# Nanobody substitutions against Desulfobulbus HPr

The site on phosphocarrier protein HPr from Desulfobulbus sp. poses a mixed chemical problem: exposed aliphatic side chains lie close to a histidine, an arginine and polar backbone groups. A binder must cover the greasy surface while compensating any polar groups it strips of water. All structures and outcomes here come from computational prediction of the interface, not from measurement.

Target sequence: MKWQERKITVRNHCGVHGRVAARLAELAREADASLQIDSAAGPVDCTSILEVLSMALVCGTEVTVRARGSGAQGLLDAVQELLTREDDP

Starting nanobody: QVQLVESGGGSVQAGGSLRLSCAASGYTFSDLVIAWFRQAPGKGDERVAVILTRYGETNYADSVKGRFTISQDNAKNTVYLQMNSLKPEDTALYYCASGDWDSAPLKYDNWGQGTQVTVSS

Predicted structure:
């Protein structure tokens, strides 16, 4: 199956900090799909909280999110909601 | 505030093993990201291993992967670095650092004083 992608701007005021990264990892683990985030620093598998945190995604950062699998569109929708929410989850 | 105390350094021959300890106090242990850094003479700091204590997730530098293991003992608020198959190039001052797992970007706000590891050929 092909990777589907979506460009998303991080809107959480604190950026992708531990709670957001942990929620992202939960979404990635539970989906019937693989999930990666591209940024200027390169692609990251979202099942790793530490790797997501290392990307240092602050509020206002635009990222390309990629998903592959039968659940890819639903996962991208959930990720977009998570990353564009201004308050912590 | 977090206070970090390292121990377990020393001298060992190449191929040997050492276990470093980093005892953390003054903060909720499960809120920490704890990492081991090393600094060899004339070189910058290298983060060799990191643990997210809330979830037990770990990561390693390529230079130590397969030889070093970071672990935690929650009852003692302590993180360990097991160093196996040591090489002379592992000689460095090793120190632990901690930061709030819930910050972005991740940064290390507290640093230990360090413990010397010397590996002779």
């Amino acid at each position: 199956m092909k990777w589907q992608e979506r460009k998303i701007t991080v809107r959480n005021h604190c950026g992708v900090h531990g709670r957001v990264a942990a929620r992202l990892a939960e979404l990635a683990r539970e989906a019937d799909a693989s999930l990666q985030i591209d940024s200027a620093a390169g692609p990251v598998d979202c099942t790793s909280i530490l790797e997501v945190l290392s990307m240092a995604l602050v509020c206002g950062t635009e990222v390309t999110v990629r998903a592959r699998g039968s659940g890819a569109q639903g996962l991208l929708d959930a990720v977009q909601e998570l990353l564009t929410r201004e308050d912590d989850p | 505030q977090v206070q970090l105390v390292e121990s377990g350094g020393g001298s060992v021959q190449a191929g040997g093993s050492l276990r470093l300890s980093c005892a953390a106090s003054g903060y909720t242990f499960s809120d920490l990201v704890i990492a081991w850094f090393r600094q060899a003479p004339g070189k910058g700091d290298e983060r060799v291993a990191v643990i997210l204590t809330r979830y037990g997730e770990t990561n390693y530098a390529d230079s130590v992967k397969g030889r070093f293991t970071i672990s935690q003992d929650n009852a003692k608020n302590t993180v360990y670095l097991q160093m196996n198959s040591l090489k002379p190039e592992d000689t460095a001052l090793y120190y632990c650092a901690s930061g709030d797992w819930d910050s972005a970007p991740l940064k290390y706000d507290n640093w230990g004083q360090g413990t010397q590891v010397t590996v002779s050929s």

Numbering runs sequentially along each chain, without an antibody scheme. Initially, the nanobody's CDR2 covers target Ser48, Ile49 and Leu50, while CDR3 meets target His17, Gly18 and Arg19. Every substitution is in the nanobody, and each design is compared with the incumbent, the best so far.

## p.Ala104Pro

This CDR3 substitution is predicted to stabilize the complex. Ala104 lies against target His17, whereas proline meets target Cys14. Binder Trp101 also gains target Ala22, while binder Pro105 loses target Ala56. Proline restricts the backbone and may hold the loop in a useful shape. The design becomes the incumbent.

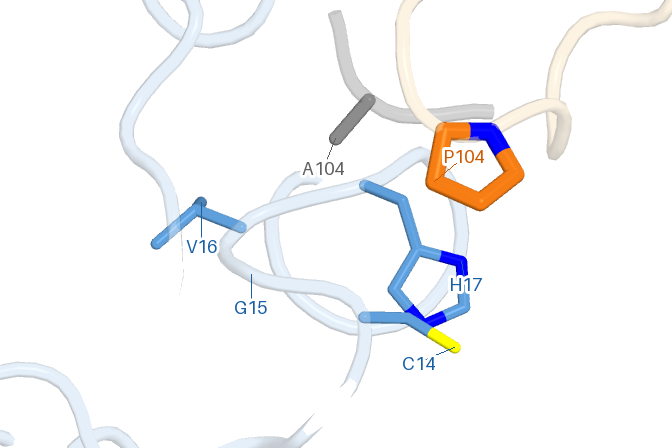
p.Ala104Pro near target Cys14 and His17, with the old side chain gray, the new one orange and target residues blue. In every panel, a dashed line is a polar contact in that particular model; the discussion ignores those that don't recur across predictions.

## p.Asp102Lys/p.Pro104Thr

The pair is computed to be strongly unfavorable, yielding no reliable binding arrangement. In CDR3, Asp102 normally forms a salt bridge with target Arg19 and hydrogen bonds to His17 and the Gly18 and Arg19 backbone. Lysine plausibly clashes in charge, but threonine also replaces the proline touching target Cys14, so the blame cannot be divided.

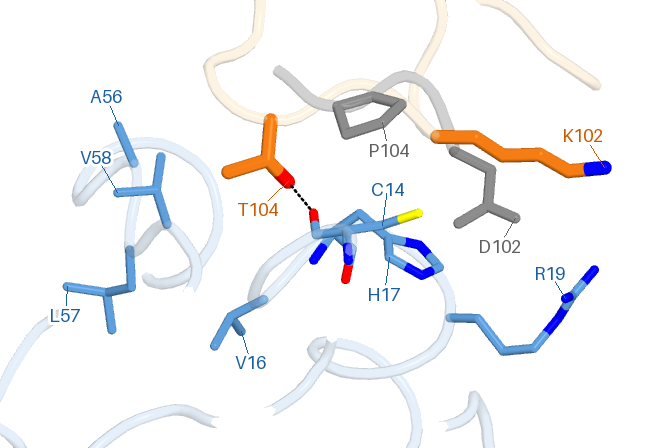
p.Asp102Lys/p.Pro104Thr near target Cys14, His17 and Arg19.

## p.Gly56Ser

The prediction is essentially neutral. Neither glycine nor serine at this CDR2 position keeps contact with the target, so the added hydroxyl apparently has nothing to offer. Glycine stays.

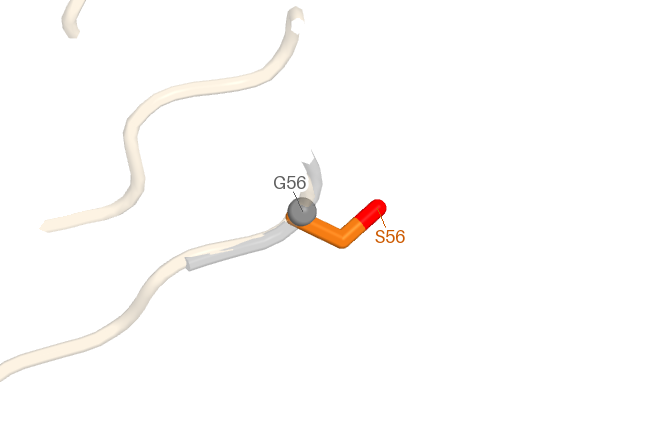
p.Gly56Ser, with no target residue close enough to draw.

## p.Val50Ala/p.Leu52Ile

Together these CDR2 substitutions are predicted to destabilize the complex. Ile52 preserves leucine's contacts with target Ile49 and Leu50, but Ala50 only grazes Leu50, which valine covers. Binder Val33 gains Leu50, and Asp102 gains target Gly18. Thinner hydrophobic cover is a plausible cause, though this design isolates neither substitution.

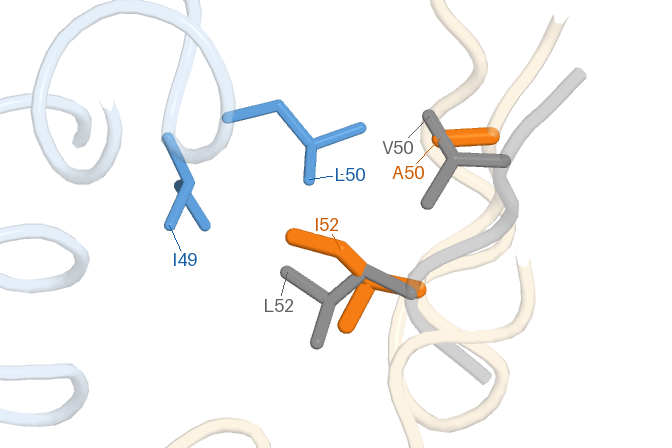
p.Val50Ala/p.Leu52Ile beside target Ile49 and Leu50.

## p.Val33Leu/p.Glu57Leu

A large destabilization is predicted, and the nanobody cannot be placed with confidence. Val33 in CDR1 merely brushes target Leu50. Glu57 in CDR2 lies along target Ser48, Ile49 and Leu50, hydrogen bonding to the serine and to the backbone of the other two. Leucine's side chain cannot make those bonds, although either substitution could contribute.

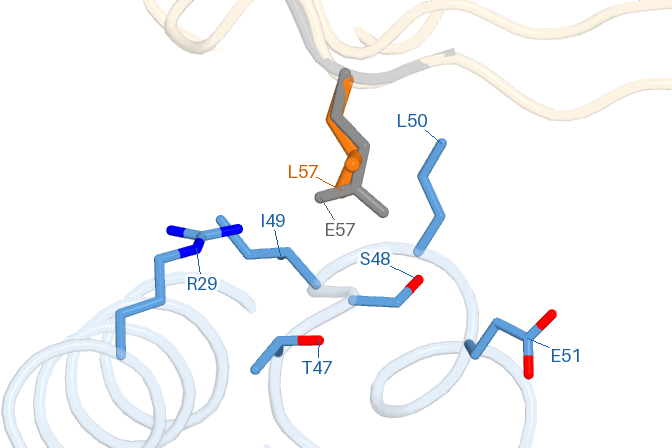
p.Glu57Leu, laid onto the earlier design's pose, near target Ser48, Ile49 and Leu50.

## p.Thr58Ala

Trimming this CDR2 residue is computed to be unfavorable. Both side chains make only marginal contact with target Leu50. In CDR3, Pro104 gains target His17 and Leu106 gains target Leu53, while Trp101 loses target Ala22. These shifts do not clearly explain the result, and Thr58 remains.

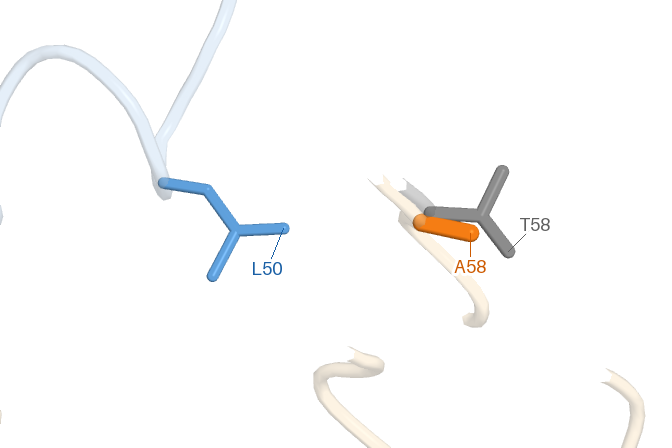
p.Thr58Ala near target Leu50.

## p.Trp101Phe

The smaller CDR3 ring is predicted to destabilize the complex. Tryptophan spans target Gly18, Arg19 and Ala22. Phenylalanine keeps Gly18, adding a backbone hydrogen bond there, but trades the others for target Ile49 and Leu53. Binder Asp102 settles against His17 yet loses its hydrogen bond to the Gly18 backbone. The broader indole may better support this polar network.

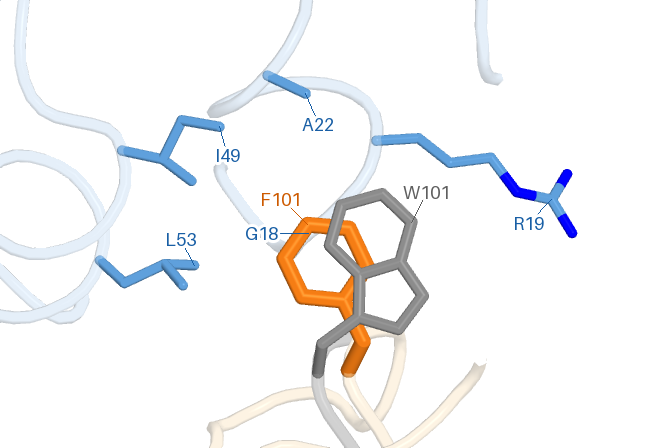
p.Trp101Phe among target Gly18, Arg19, Ala22, Ile49 and Leu53.

## p.Glu57Phe

This substitution is computed to be highly unfavorable, with no dependable docking geometry. An aromatic ring might seem suited to target Ile49 and Leu50, but it cannot replace glutamate's hydrogen bonds to their backbone and to Ser48. Its bulk may add to the problem.

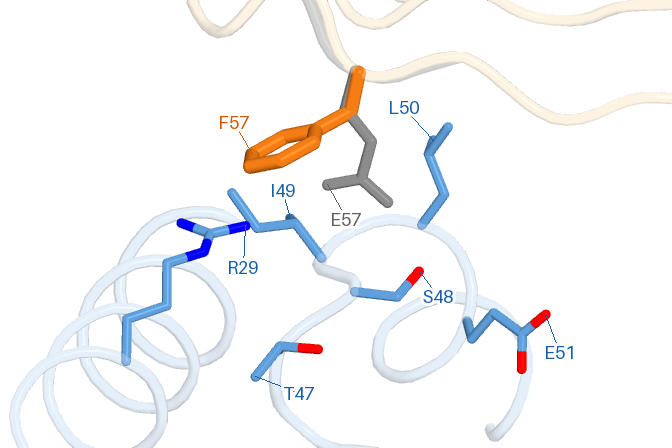
p.Glu57Phe, laid onto the earlier design's pose, near target Ser48, Ile49 and Leu50.

## p.Glu57Ile

Isoleucine is predicted to destabilize the complex severely, again leaving its placement uncertain. Since a compact hydrophobe fares like an aromatic one, the likely common cause is loss of the carboxylate. Target Ile49 and Leu50 lie near a helix start, where exposed backbone amides typically welcome an acceptor.

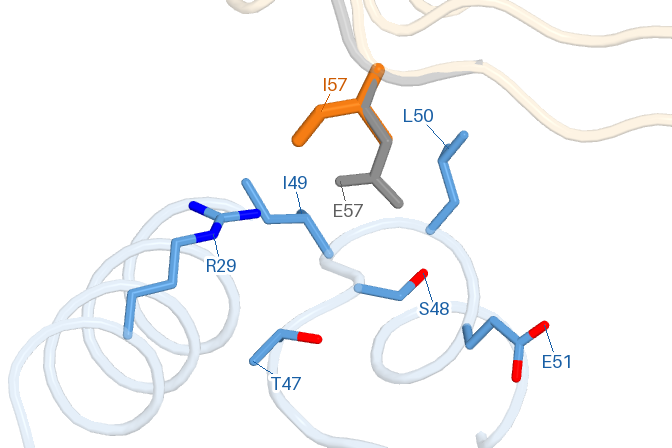
p.Glu57Ile, laid onto the earlier design's pose, near target Ser48, Ile49 and Leu50.

## p.Val33Glu/p.Asn59Lys

The computed effect is strongly unfavorable. In CDR2, Asn59 only skims target Leu50 and Glu51, while lysine rests against the former and forms a salt bridge with the latter. Glu33 loses valine's faint Leu50 contact. Charge beside a hydrophobic patch may be costly, but neither substitution is isolated, and the new ion pair does not rescue the design.

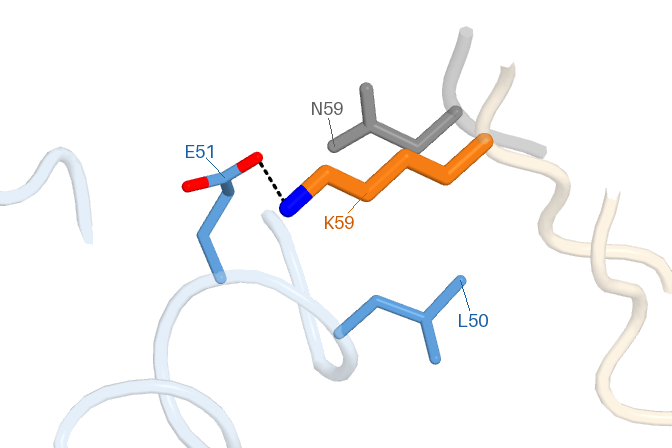
p.Asn59Lys beside target Leu50 and Glu51.

## p.Val33Leu

On its own, this substitution is predicted to destabilize the complex greatly. Leucine touches target Leu50 as lightly as valine does, while binder Trp101 loses target Ala22 and Pro104 loses target Cys14. Val33 may therefore help position CDR3. The earlier p.Val33Leu/p.Glu57Leu result thus cannot be assigned to position 57 alone.

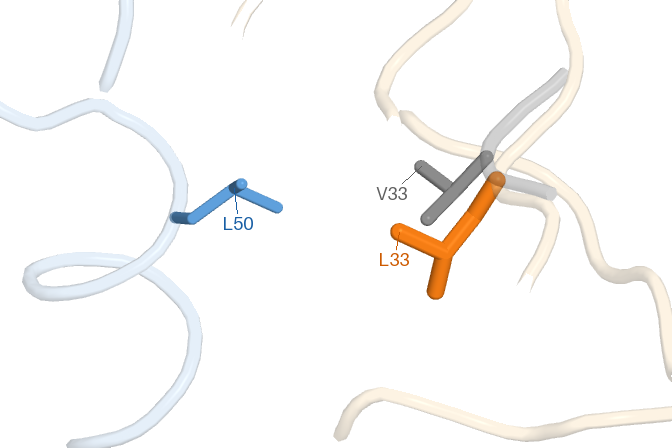
p.Val33Leu near target Leu50.

## p.Thr53Pro/p.Thr58Ala

This CDR2 pair is computed to be favorable. Position 53 has no lasting target contact before or after, and position 58 still only grazes target Leu50. Binder Pro104 gains target His17 and Leu106 gains target Leu53, as with p.Thr58Ala alone, but Trp101 now keeps Ala22. Because alanine alone is unfavorable, proline appears to make the difference, perhaps by shaping the loop, although it is untested without Ala58. Both enter the incumbent.

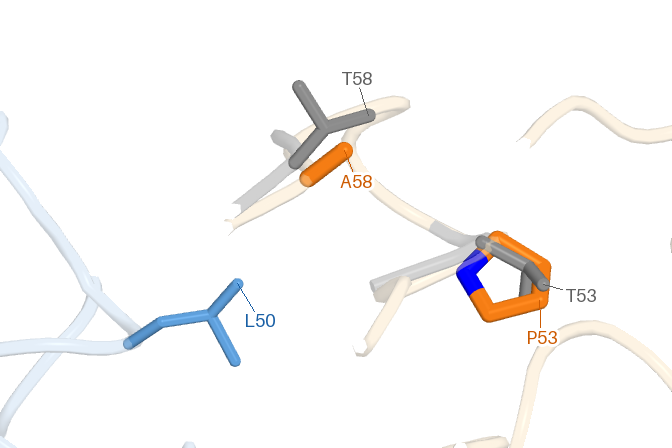
p.Thr53Pro/p.Thr58Ala with target Leu50.

## p.Asp102Lys

Reversing this charge is predicted to be deeply destabilizing, and no credible pose emerges. Aspartate pairs with target Arg19 and hydrogen bonds to His17 and the nearby backbone. Lysine's amine cannot accept hydrogen bonds and would probably repel the arginine. The substitution is damaging even with Pro104 intact.

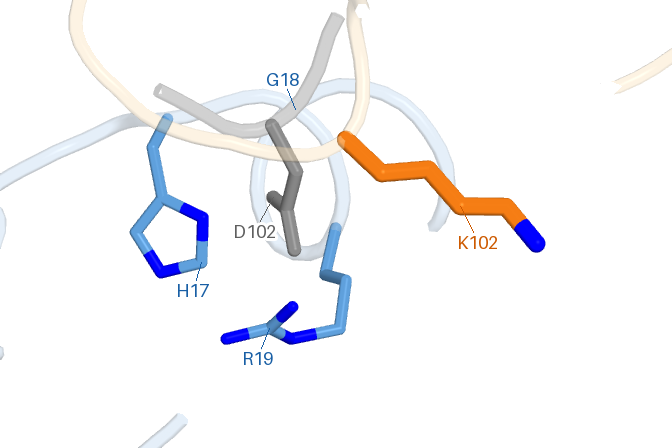
p.Asp102Lys near target His17, Gly18 and Arg19.

## p.Asn59Tyr/p.Pro104Tyr

The paired tyrosines are computed to be very unfavorable. In the incumbent, Asn59 rests against target Leu50 and hydrogen bonds to Glu51; tyrosine touches both but loses the bond. Tyr104 keeps proline's contacts with target Cys14 and His17 and adds Val58, while binder Leu106 loses target Leu53. The lost bond, lost loop rigidity or both could outweigh the wider coverage.

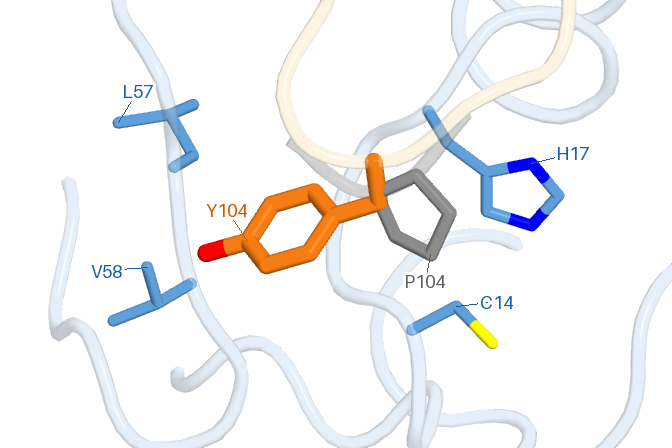
p.Pro104Tyr near target Cys14, His17 and Val58.

## p.Ser103Tyr

Tyrosine at this CDR3 position is predicted to stabilize the complex. Serine hardly reaches target His17, whereas the ring lies against both His17 and Cys14, taking over from binder Pro104. Binder Pro105 gains His17, Leu106 gains target Ser54, and Asp102 shifts a backbone hydrogen bond from His17 to Gly18. A flat ring probably covers this target loop better. The design becomes the incumbent.

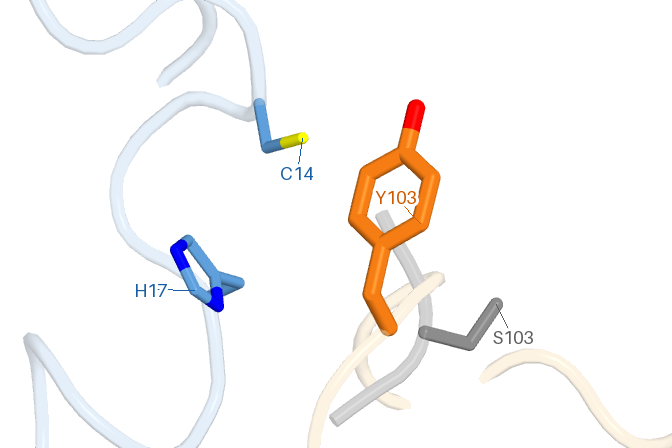
p.Ser103Tyr beside target Cys14 and His17.

## p.Val50Ala

A large destabilization is predicted for this substitution. Alanine nearly loses the contact that valine makes with target Leu50, though binder Val33 gains it. In CDR3, Tyr103 surrenders target Cys14 and His17 to Pro104, and Asp102 loses its backbone-to-backbone bond with target Gly18. Valine's bulk seems to help seat the whole interface, and it is retained.

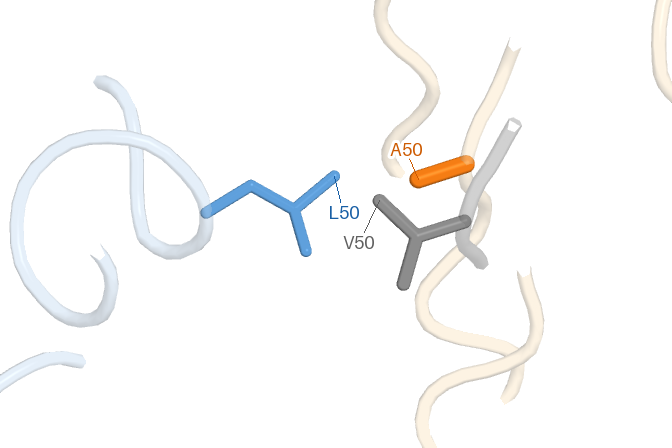
p.Val50Ala beside target Leu50.

## The resulting nanobody

The best design is p.Thr53Pro/p.Thr58Ala/p.Ser103Tyr/p.Ala104Pro. It is computed to be far more favorable than the start, with a confidently predicted interface.

Final nanobody: QVQLVESGGGSVQAGGSLRLSCAASGYTFSDLVIAWFRQAPGKGDERVAVILPRYGEANYADSVKGRFTISQDNAKNTVYLQMNSLKPEDTALYYCASGDWDYPPLKYDNWGQGTQVTVSS

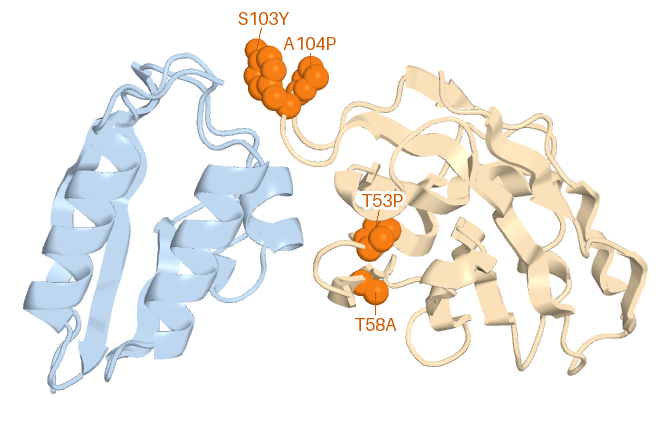
The final complex, with the target pale blue, the binder pale orange and side chains that differ from the start as orange spheres.

## What this target wants

The predictions favor two acidic anchors on the binder: Glu57 for target Ser48 and the Ile49 and Leu50 backbone, and Asp102 for target His17, Gly18 and Arg19. Around them, binder Val50, Leu52 and Tyr55 give hydrophobic cover to the Ile49 and Leu50 patch, while Asn59 hydrogen bonds to target Glu51. Large aromatics suit binder position 101, over target Gly18 and Arg19, and position 103, over Cys14 and His17. Binder Leu106 covers target Leu53 and Ser54. Proline is favored at 104 and, alongside Ala58, at 53, probably for loop shape.

The same predictions argue against hydrophobes at binder position 57, positive charge at 102, smaller side chains at 50 or 101, and leucine in place of Val33. An added salt bridge or broader contact does not by itself make a design more favorable.